Mutating a nanobody against a toxin-antitoxin repressor

The target is a cytotoxic translational repressor from an Alphaproteobacteria toxin-antitoxin system: MHTVIETPAYLASAKDENVTEEERNEIVSFLASNPDAGDIMAGTGGARKLRFGGRGKGKSGGYRIITFYADEDIPVFLLDIYRKDTQANLSKAERNELRKILTALPQAWRESVSKQVKKLRSRK

The starting binder is a nanobody (VHH): DVQLQASGGGSVQAGGSLRLSCVASQNISNFARLGWYRQVPGSQRERVALISTFLTQYAGSVEGRFTISRDNAKNSIYLQMNNLKPEDSAVYYCRASNKDYYWGQGTQVTVSS

In silico complex, binder last:
């Protein structure tokens, strides 16, 4: 079981795509057990595209979910979600920005955890 | 409070081009989703193009003809519409969202044969 983090960007997209709370819970549960699911998106610094759902999910069905999972000590990050019947593309600028963010994310997360542990040990 | 001001609509002949602009009252990098929607009278608004944090999406009917873009320095998003068809005639709305969403006023696009 791995920690799964629904980023603010993911939550905004899920709301706009009318992803139900039940569907969100199913996605989190699946990725907690299958953190490396989906296909690596070349040039993004390790983002993955996962196909999810399809049966009984409106007229077009399923979703595509953009995730990031770098290492065993790093949560799975849910970055974006969209319906399977749309063409999703990254511009050169968006691809470069995503690569910069994701390349730096593991260290930033490890540093943040270290700071929170220090704060807890120094309080009450 | 966020204000969005859409402009650039007009009348063109089929095959023509238009560029829509939408200026926001605050920094557009604060929004997770920026998009253009259109509405024909009697129908629901439909998504035409969308920039999310990581992806750009298009409706199938406009793919290859329309291009959404952004300029953070000008707090603006754009829709370049090429090879326009009469079926593209509609009121076009820009939209920005995070947890809440905001609509611009519409700008009319009319394409004649």
């Amino acid at each position: 079981m791995h920690t799964v983090i629904e980023t603010p960007a993911y939550l905004a997209s899920a709301k706009d795509e009318n992803v139900t709370e039940e569907e969100r819970n199913e996605i989190v549960s699946f990725l907690a057990s299958n953190p490396d699911a989906g296909d690596i998106m070349a040039g993004t610094g390790g983002a993955r595209k996962l196909r999810f759902g399809g049966r009984g999910k409106g007229k077009s069905g399923g979703y595509r979910i953009i995730t990031f999972y770098a290492d065993e000590d790093i949560p799975v990050f849910l970055l974006d979600i969209y319906r399977k019947d749309t063409q999703a593309n990254l511009s050169k600028a968006e691809r470069n920005e995503l690569r910069k963010i994701l390349t730096a994310l593991p260290q930033a997360w490890r540093e943040s955890v270290s700071k929170q542990v220090k704060k807890l040990r120094s309080r009450k | 409070d966020v204000q969005l001001q859409a402009s650039g609509g007009g009348s063109v002949q089929a095959g023509g081009s238009l560029r829509l602009s939408c200026v926001a009252s605050q920094n557009i990098s604060n929004f997770a989703r920026l998009g253009w929607y259109r509405q024909v009278p009697g129908s629901q608004r439909e998504r035409v193009a969308l920039i999310s944090t990581f992806l750009t999406q298009y409706a199938g009917s406009v793919e290859g003809r329309f291009t959404i873009s952004r300029d953070n320095a000008k707090n603006s998003i754009y829709l370049q519409m090429n090879n326009l068809k009469p079926e593209d005639s509609a009121v076009y709305y820009c939209r920005a969202s995070n947890k809440d969403y905001y609509w611009g006023q519409g700008t009319q696009v009319t394409v004649s044969s």

The site spans a target helix bearing Ala9, Ala12, Asp16 and Glu17, strands bearing Ile66, Asp80 and Tyr82, and the loop and helix around Leu90. Numbering is sequential along each chain, not by an antibody scheme. Every structure and outcome here is a model's prediction, not an experimental result.

Mutations are in the binder, and the partners they touch are in the target. Each trial is compared with the parent sequence, the best design so far, which changes only when a trial improves on it.

Problem 1. Ser97 in CDR3 grazes target Asp16. Is S97R predicted to bind more strongly or more weakly than the parent sequence?

Solution. Neither; it is about on par. Arg97 forms a salt bridge with Asp16 but sits near the like-charged Lys15, and binder Lys99 loses its backbone hydrogen bond to Lys15. These effects may cancel.

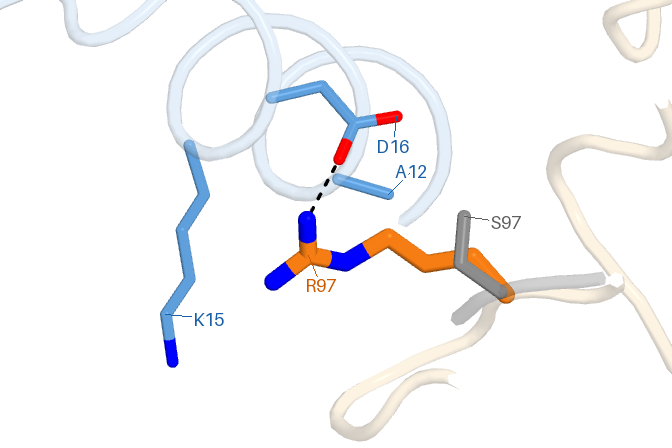
S97R beside target Ala12, Lys15 and Asp16, with the old side chain gray, the new one orange and target residues blue. In every panel, a dashed line is a polar contact in that particular model; some don't hold up in repeat predictions, and the text doesn't count them.

Problem 2. Leu55 in CDR2 rests against target Ile66, Asp80, Tyr82 and Leu90. Is L55P harmful or helpful to the modelled complex?

Solution. Harmful. The variant cannot be placed reliably on the target. Proline may distort the loop, and it has little reach into this largely hydrophobic patch.

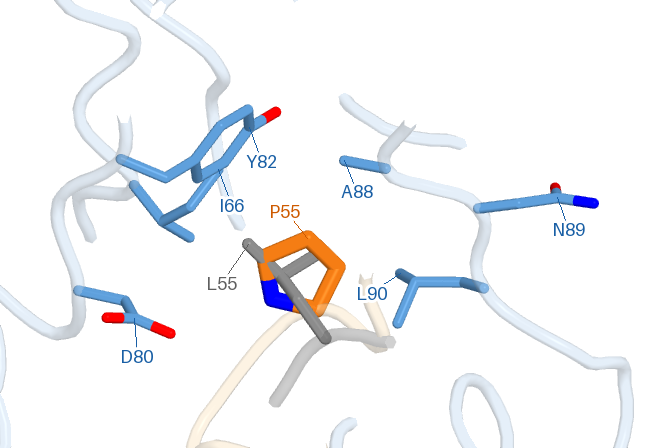
L55P with target Ile66, Asp80, Tyr82 and Leu90.

Problem 3. Ala32 in CDR1 brushes target Ala9 and Ala12, and Thr53 in CDR2 contacts Ala9. Should we expect A32F+T53F to boost binding?

Solution. Yes, a boost is predicted, and both mutations enter the parent sequence. Phe32 covers Pro8, Ala9 and Ala12, Phe53 stays on Ala9, and framework Arg47 gains a salt bridge to Asp16. Small nonpolar target residues plausibly leave room for rings, though the two contributions are not separated here.

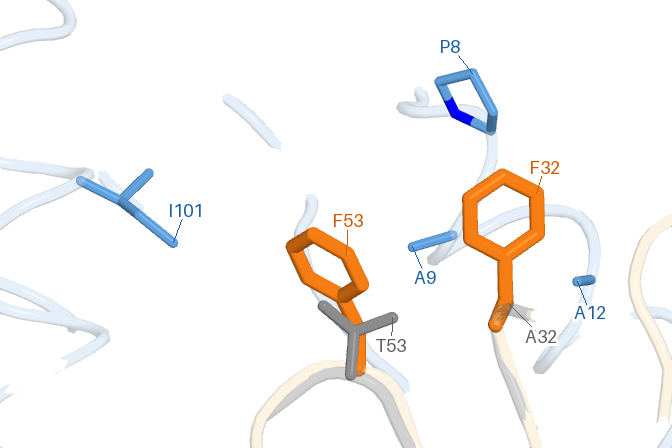
A32F+T53F with target Pro8, Ala9, Ala12 and Ile101.

Problem 4. Phe32 lies over target Pro8, Ala9 and Ala12. Does predicted binding go up, go down or stay flat with F32Y?

Solution. Flat. Tyrosine covers the same residues, so the ring seems to matter and the hydroxyl to add little.

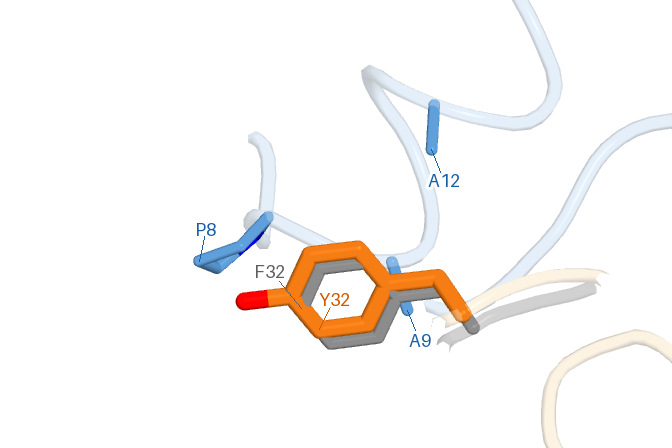
F32Y with target Pro8, Ala9 and Ala12.

Problem 5. At that same phenylalanine, how does F32V affect the computed favourability of binding?

Solution. It goes down. Valine reaches only Ala9, probably being too small to span the patch. At target Asp16, binder Tyr101 gains a hydrogen bond while Arg47 loses its salt bridge.

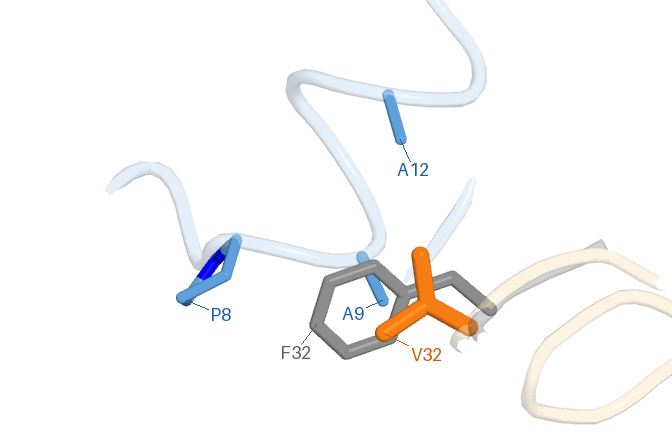
F32V with target Pro8, Ala9 and Ala12.

Problem 6. Gln57 in CDR2 touches target Thr86 and Ala88. Is Q57N predicted to gain affinity?

Solution. No, predicted affinity falls. Asn57 keeps both partners, and although binder Arg33 slips off Ala12, the contacts offer no clear explanation.

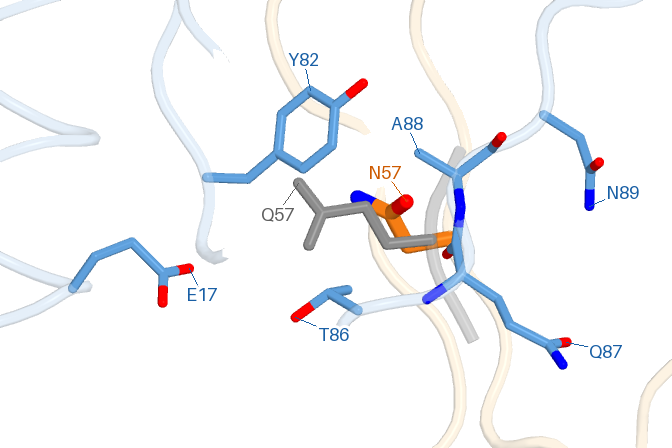
Q57N near target Tyr82, Thr86 and Ala88.

Problem 7. Arg33 in CDR1 touches target Ala12, hydrogen-bonds to Ser13 and forms salt bridges with Asp16 and Glu17. Tyr58 in CDR2 pairs its backbone with that of Gln87. Is R33N+Y58K a stronger or weaker predicted binder?

Solution. Much weaker. Lys58 keeps the backbone bond, while Asn33 hydrogen-bonds to Ser13 and Asp16 but makes no salt bridges. Lost charge pairing is a plausible cause, though Y58K may contribute.

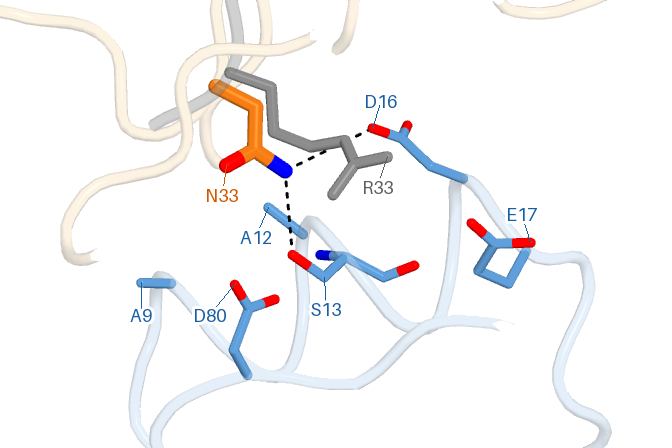
R33N with target Ala12, Ser13, Asp16 and Glu17.

Problem 8. Ser52 in CDR2 hydrogen-bonds to target Asp80, and Leu55 contacts Asp80, Tyr82 and Leu90. Does S52Q+L55M harm or help the modelled complex?

Solution. It harms it severely, and no dependable binding arrangement emerges. Glutamine may be too long for the space beside Asp80, but this trial alone cannot assign the cause.

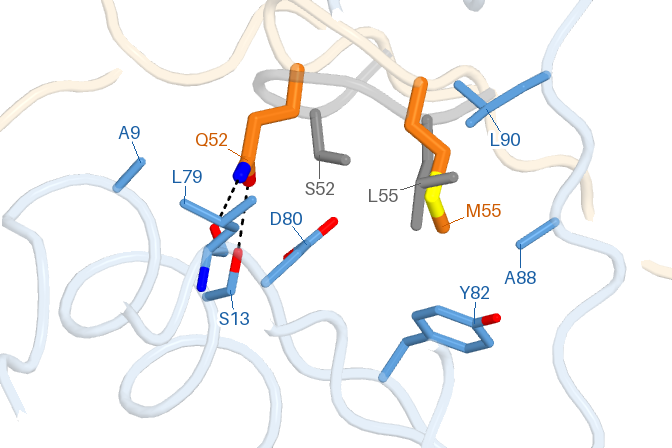
S52Q+L55M near target Asp80, Tyr82 and Leu90.

Problem 9. Ser52 bonds to target Asp80, while Thr56 in CDR2 hydrogen-bonds to Glu94 and, backbone to backbone, to Asn89. Should we expect a boost from S52N+T56S?

Solution. No, expect a decline. All these bonds survive and binder Tyr101 gains one to Asp16, but Asn52 now also presses against Asp80, which may signal crowding.

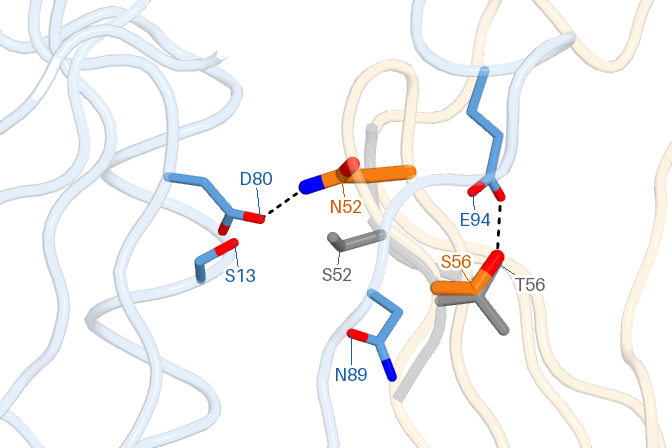
S52N+T56S with target Asp80, Asn89 and Glu94.

Problem 10. Leu55 sits on target Asp80, Tyr82 and Leu90. Up, down or flat: what does L55M alone do to predicted binding?

Solution. Flat. Met55 makes comparable hydrophobic contact with Ile66, Tyr82, Ala88 and Leu90, although binder Thr56 loses its bond to Glu94. This implicates S52Q, alone or in combination, in trial 8.

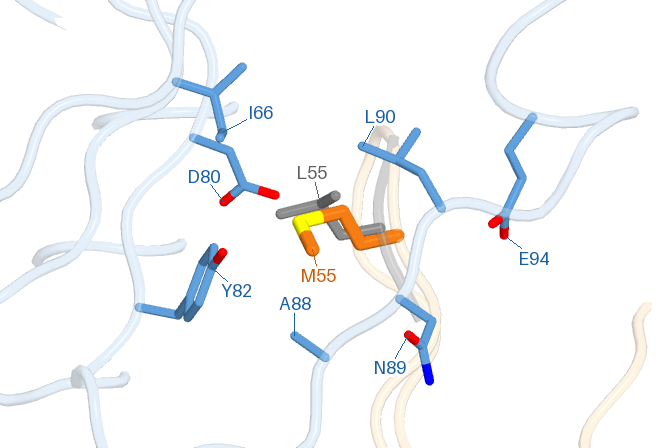
L55M with target Ile66, Tyr82, Ala88 and Leu90.

Problem 11. Thr56 bonds to target Asn89 and Glu94. How does T56S alone affect the computed favourability of binding?

Solution. It is essentially unaffected. Serine keeps both bonds, so the methyl group appears dispensable, and S52N is the likelier cause of the decline in trial 9.

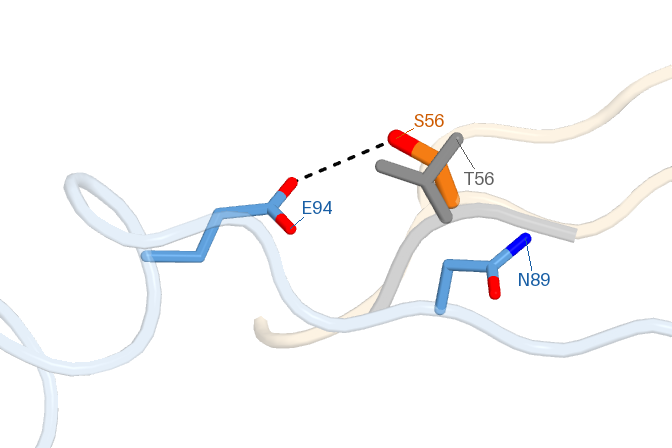
T56S with target Asn89 and Glu94.

Problem 12. Leu55 contacts target Asp80, Tyr82 and Leu90. Is L55F predicted to gain affinity?

Solution. No, predicted affinity is about unchanged. Phe55 meets Met41, Ile66 and Leu90, and binder Tyr101 bonds to Asp16. The patch seems to accept large hydrophobic side chains of several shapes.

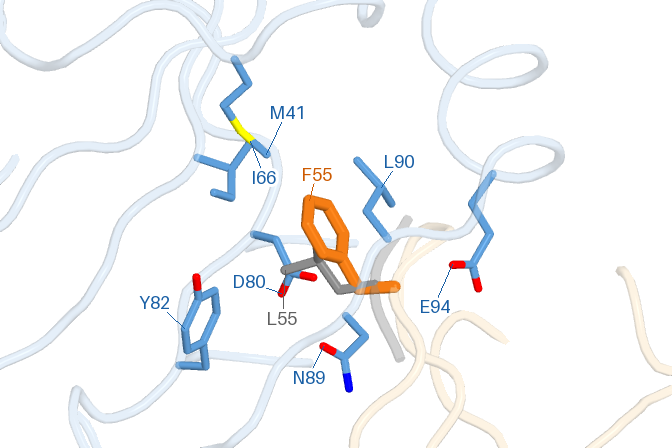
L55F with target Met41, Ile66 and Leu90.

Problem 13. Phe54 in CDR2 lies against target Leu79, Leu98 and Ile101. Is F54V a stronger or weaker predicted binder?

Solution. Stronger, and it becomes the parent sequence. Val54 contacts Ile66, Asp80 and Leu90 and makes a backbone hydrogen bond to Asp80, while binder Thr56 gives up its bond to Asn89. The compact side chain may let the loop settle closer to the strands.

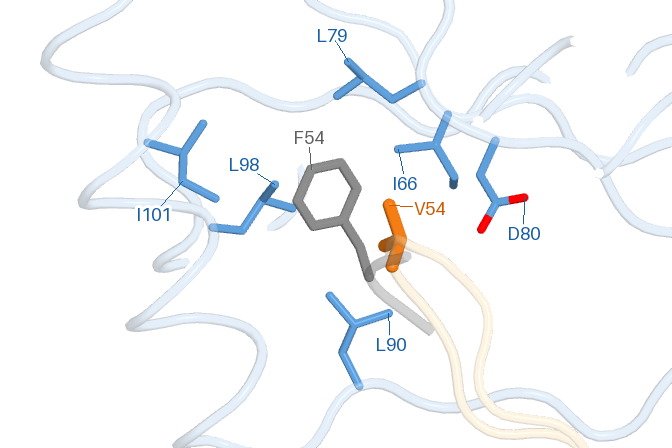
F54V with target Ile66, Leu79, Asp80, Leu90, Leu98 and Ile101.

Problem 14. Arg33 engages target Ala12, Ser13, Asp16 and Glu17. Is R33K harmful or helpful to the modelled complex?

Solution. Harmful. Lysine keeps the Asp16 salt bridge but misses Glu17, suggesting that arginine's broad charged group is needed to span both. Binder Val54 also loses its Asp80 bond and Leu90 contact, while Thr56 regains Asn89.

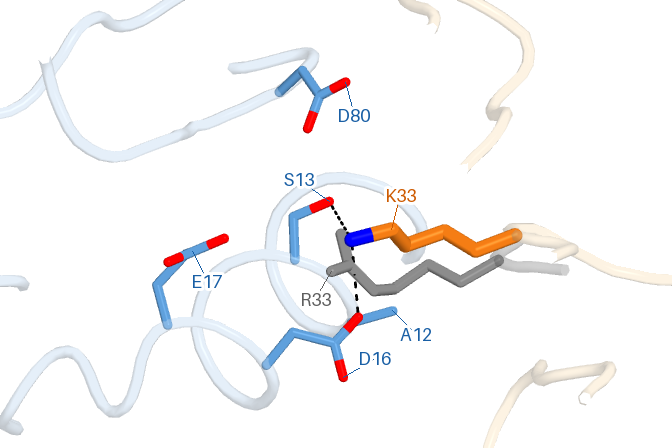
R33K with target Ala12, Ser13, Asp16 and Glu17.

Problem 15. Arg95 in CDR3 forms a salt bridge with target Asp16. Should we expect R95M to boost binding?

Solution. No, a decline is expected. The uncharged methionine finds no lasting partner, so the lost salt bridge is the likely reason.

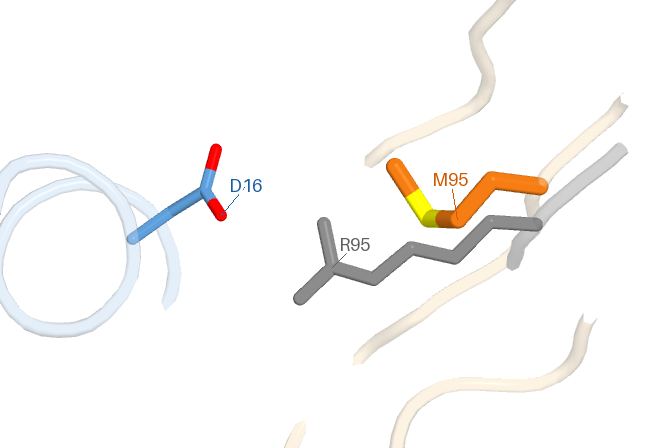
R95M near target Asp16.

Problem 16. Val54 contacts target Ile66, Asp80 and Leu90, and Gln57 touches Thr86. Up, down or flat: where does V54L+Q57Y take predicted binding?

Solution. Down. Tyr57 bonds to Asp80 and contacts Tyr82, Thr86 and Ala88. Leu54 shifts to Leu79 and Leu98, much as phenylalanine sat, and loses the backbone bond to Asp80. That fits a preference for a compact residue, but neither mutation is isolated.

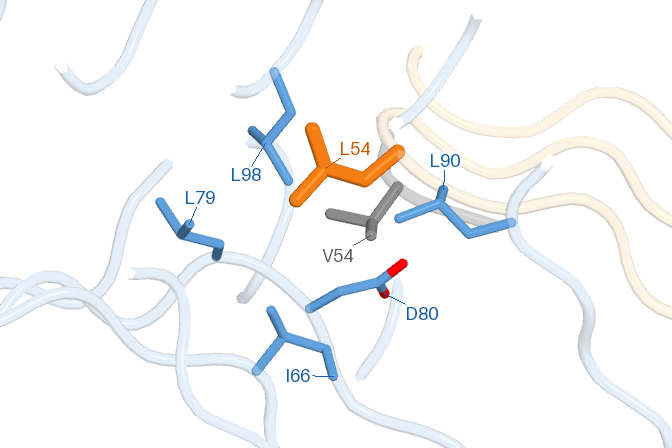
V54L with target Ile66, Leu79, Asp80, Leu90 and Leu98.

Problem 17. Ser97 has no persistent target contact in the current parent sequence. How does S97D affect the computed favourability of binding?

Solution. It drops sharply. Asp97 only skims Ala12, and repulsion from the nearby Asp16 probably unsettles the interface. Binder Tyr37 gains a bond to Asp16, but the links from Phe32 to Ala12, Arg33 to Glu17 and the Val54 backbone to Asp80 disappear.

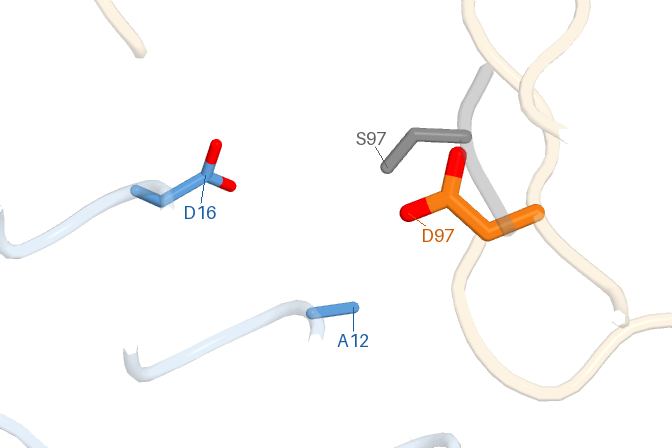
S97D near target Ala12 and Asp16.

Problem 18. Ser52 bonds to target Asp80, and Asn98 in CDR3 grazes Ala12. Is S52T+N98Y predicted to gain affinity?

Solution. No, predicted affinity decreases. Tyr98 still only grazes Ala12. Thr52 keeps its bond but presses on Asp80, and binder Val54 loses its backbone bond there as Thr56 regains Asn89. Crowding at position 52 would fit the earlier trials, though N98Y may share responsibility.

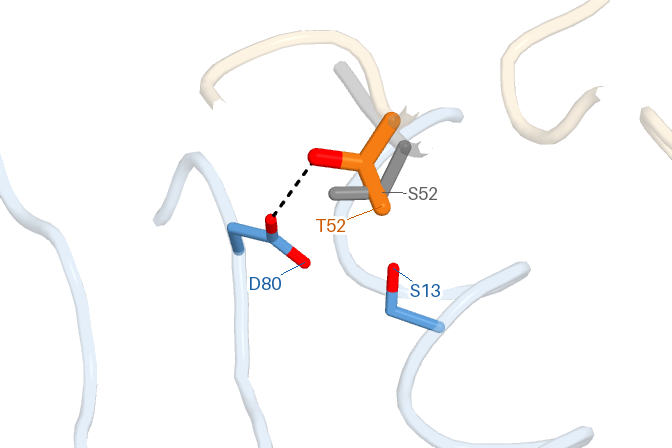
S52T with target Ser13 and Asp80.

Problem 19. Ser97 lacks a steady target partner. Is S97L a stronger or weaker predicted binder?

Solution. Stronger, and the mutation is kept. Leu97 lies against Ala12 and Asp16. It probably adds buried surface without bringing a like charge near Lys15, as arginine does, or near Asp16, as aspartate does.

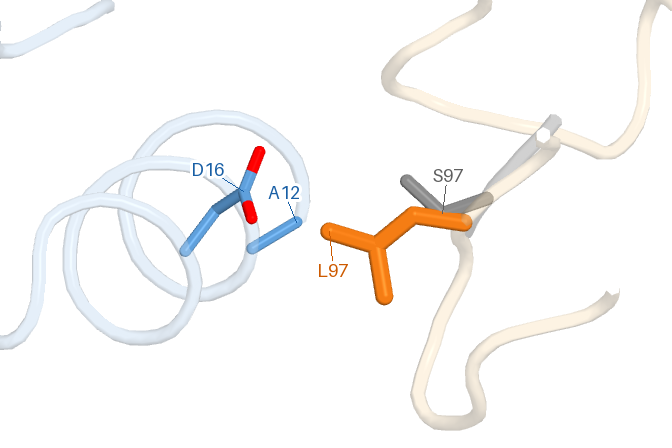
S97L with target Ala12 and Asp16.

The best design overall carries A32F+T53F+F54V+S97L and is predicted to be far better than the start, with a confidently modelled interface: DVQLQASGGGSVQAGGSLRLSCVASQNISNFFRLGWYRQVPGSQRERVALISFVLTQYAGSVEGRFTISRDNAKNSIYLQMNNLKPEDSAVYYCRALNKDYYWGQGTQVTVSS

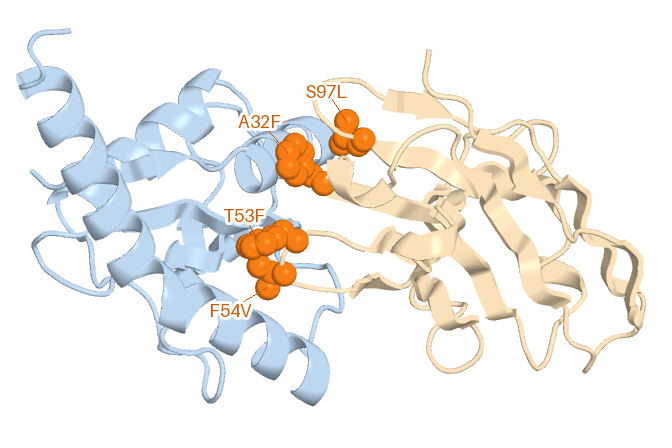
The final complex, with the target pale blue, the binder pale orange and side chains that differ from the start as orange spheres.

Against the target's Pro8 to Glu17 helix, the predictions favor an aromatic ring at binder position 32, leucine at 97, and arginines at 33 and 95, which join Arg47 in pairing with the acidic residues. Phe53, never tested alone, contacts target Ala9, Leu79 and Ile101 in the final model.

Around target Asp80 and Leu90, they favor serine at binder position 52, a compact valine at 54, a large hydrophobic residue at 55, threonine or serine at 56, and glutamine over asparagine at 57. They disfavor removing or replacing the tested arginines, an acid at 97, valine at 32, proline at 55 and, less certainly, anything larger than serine at 52.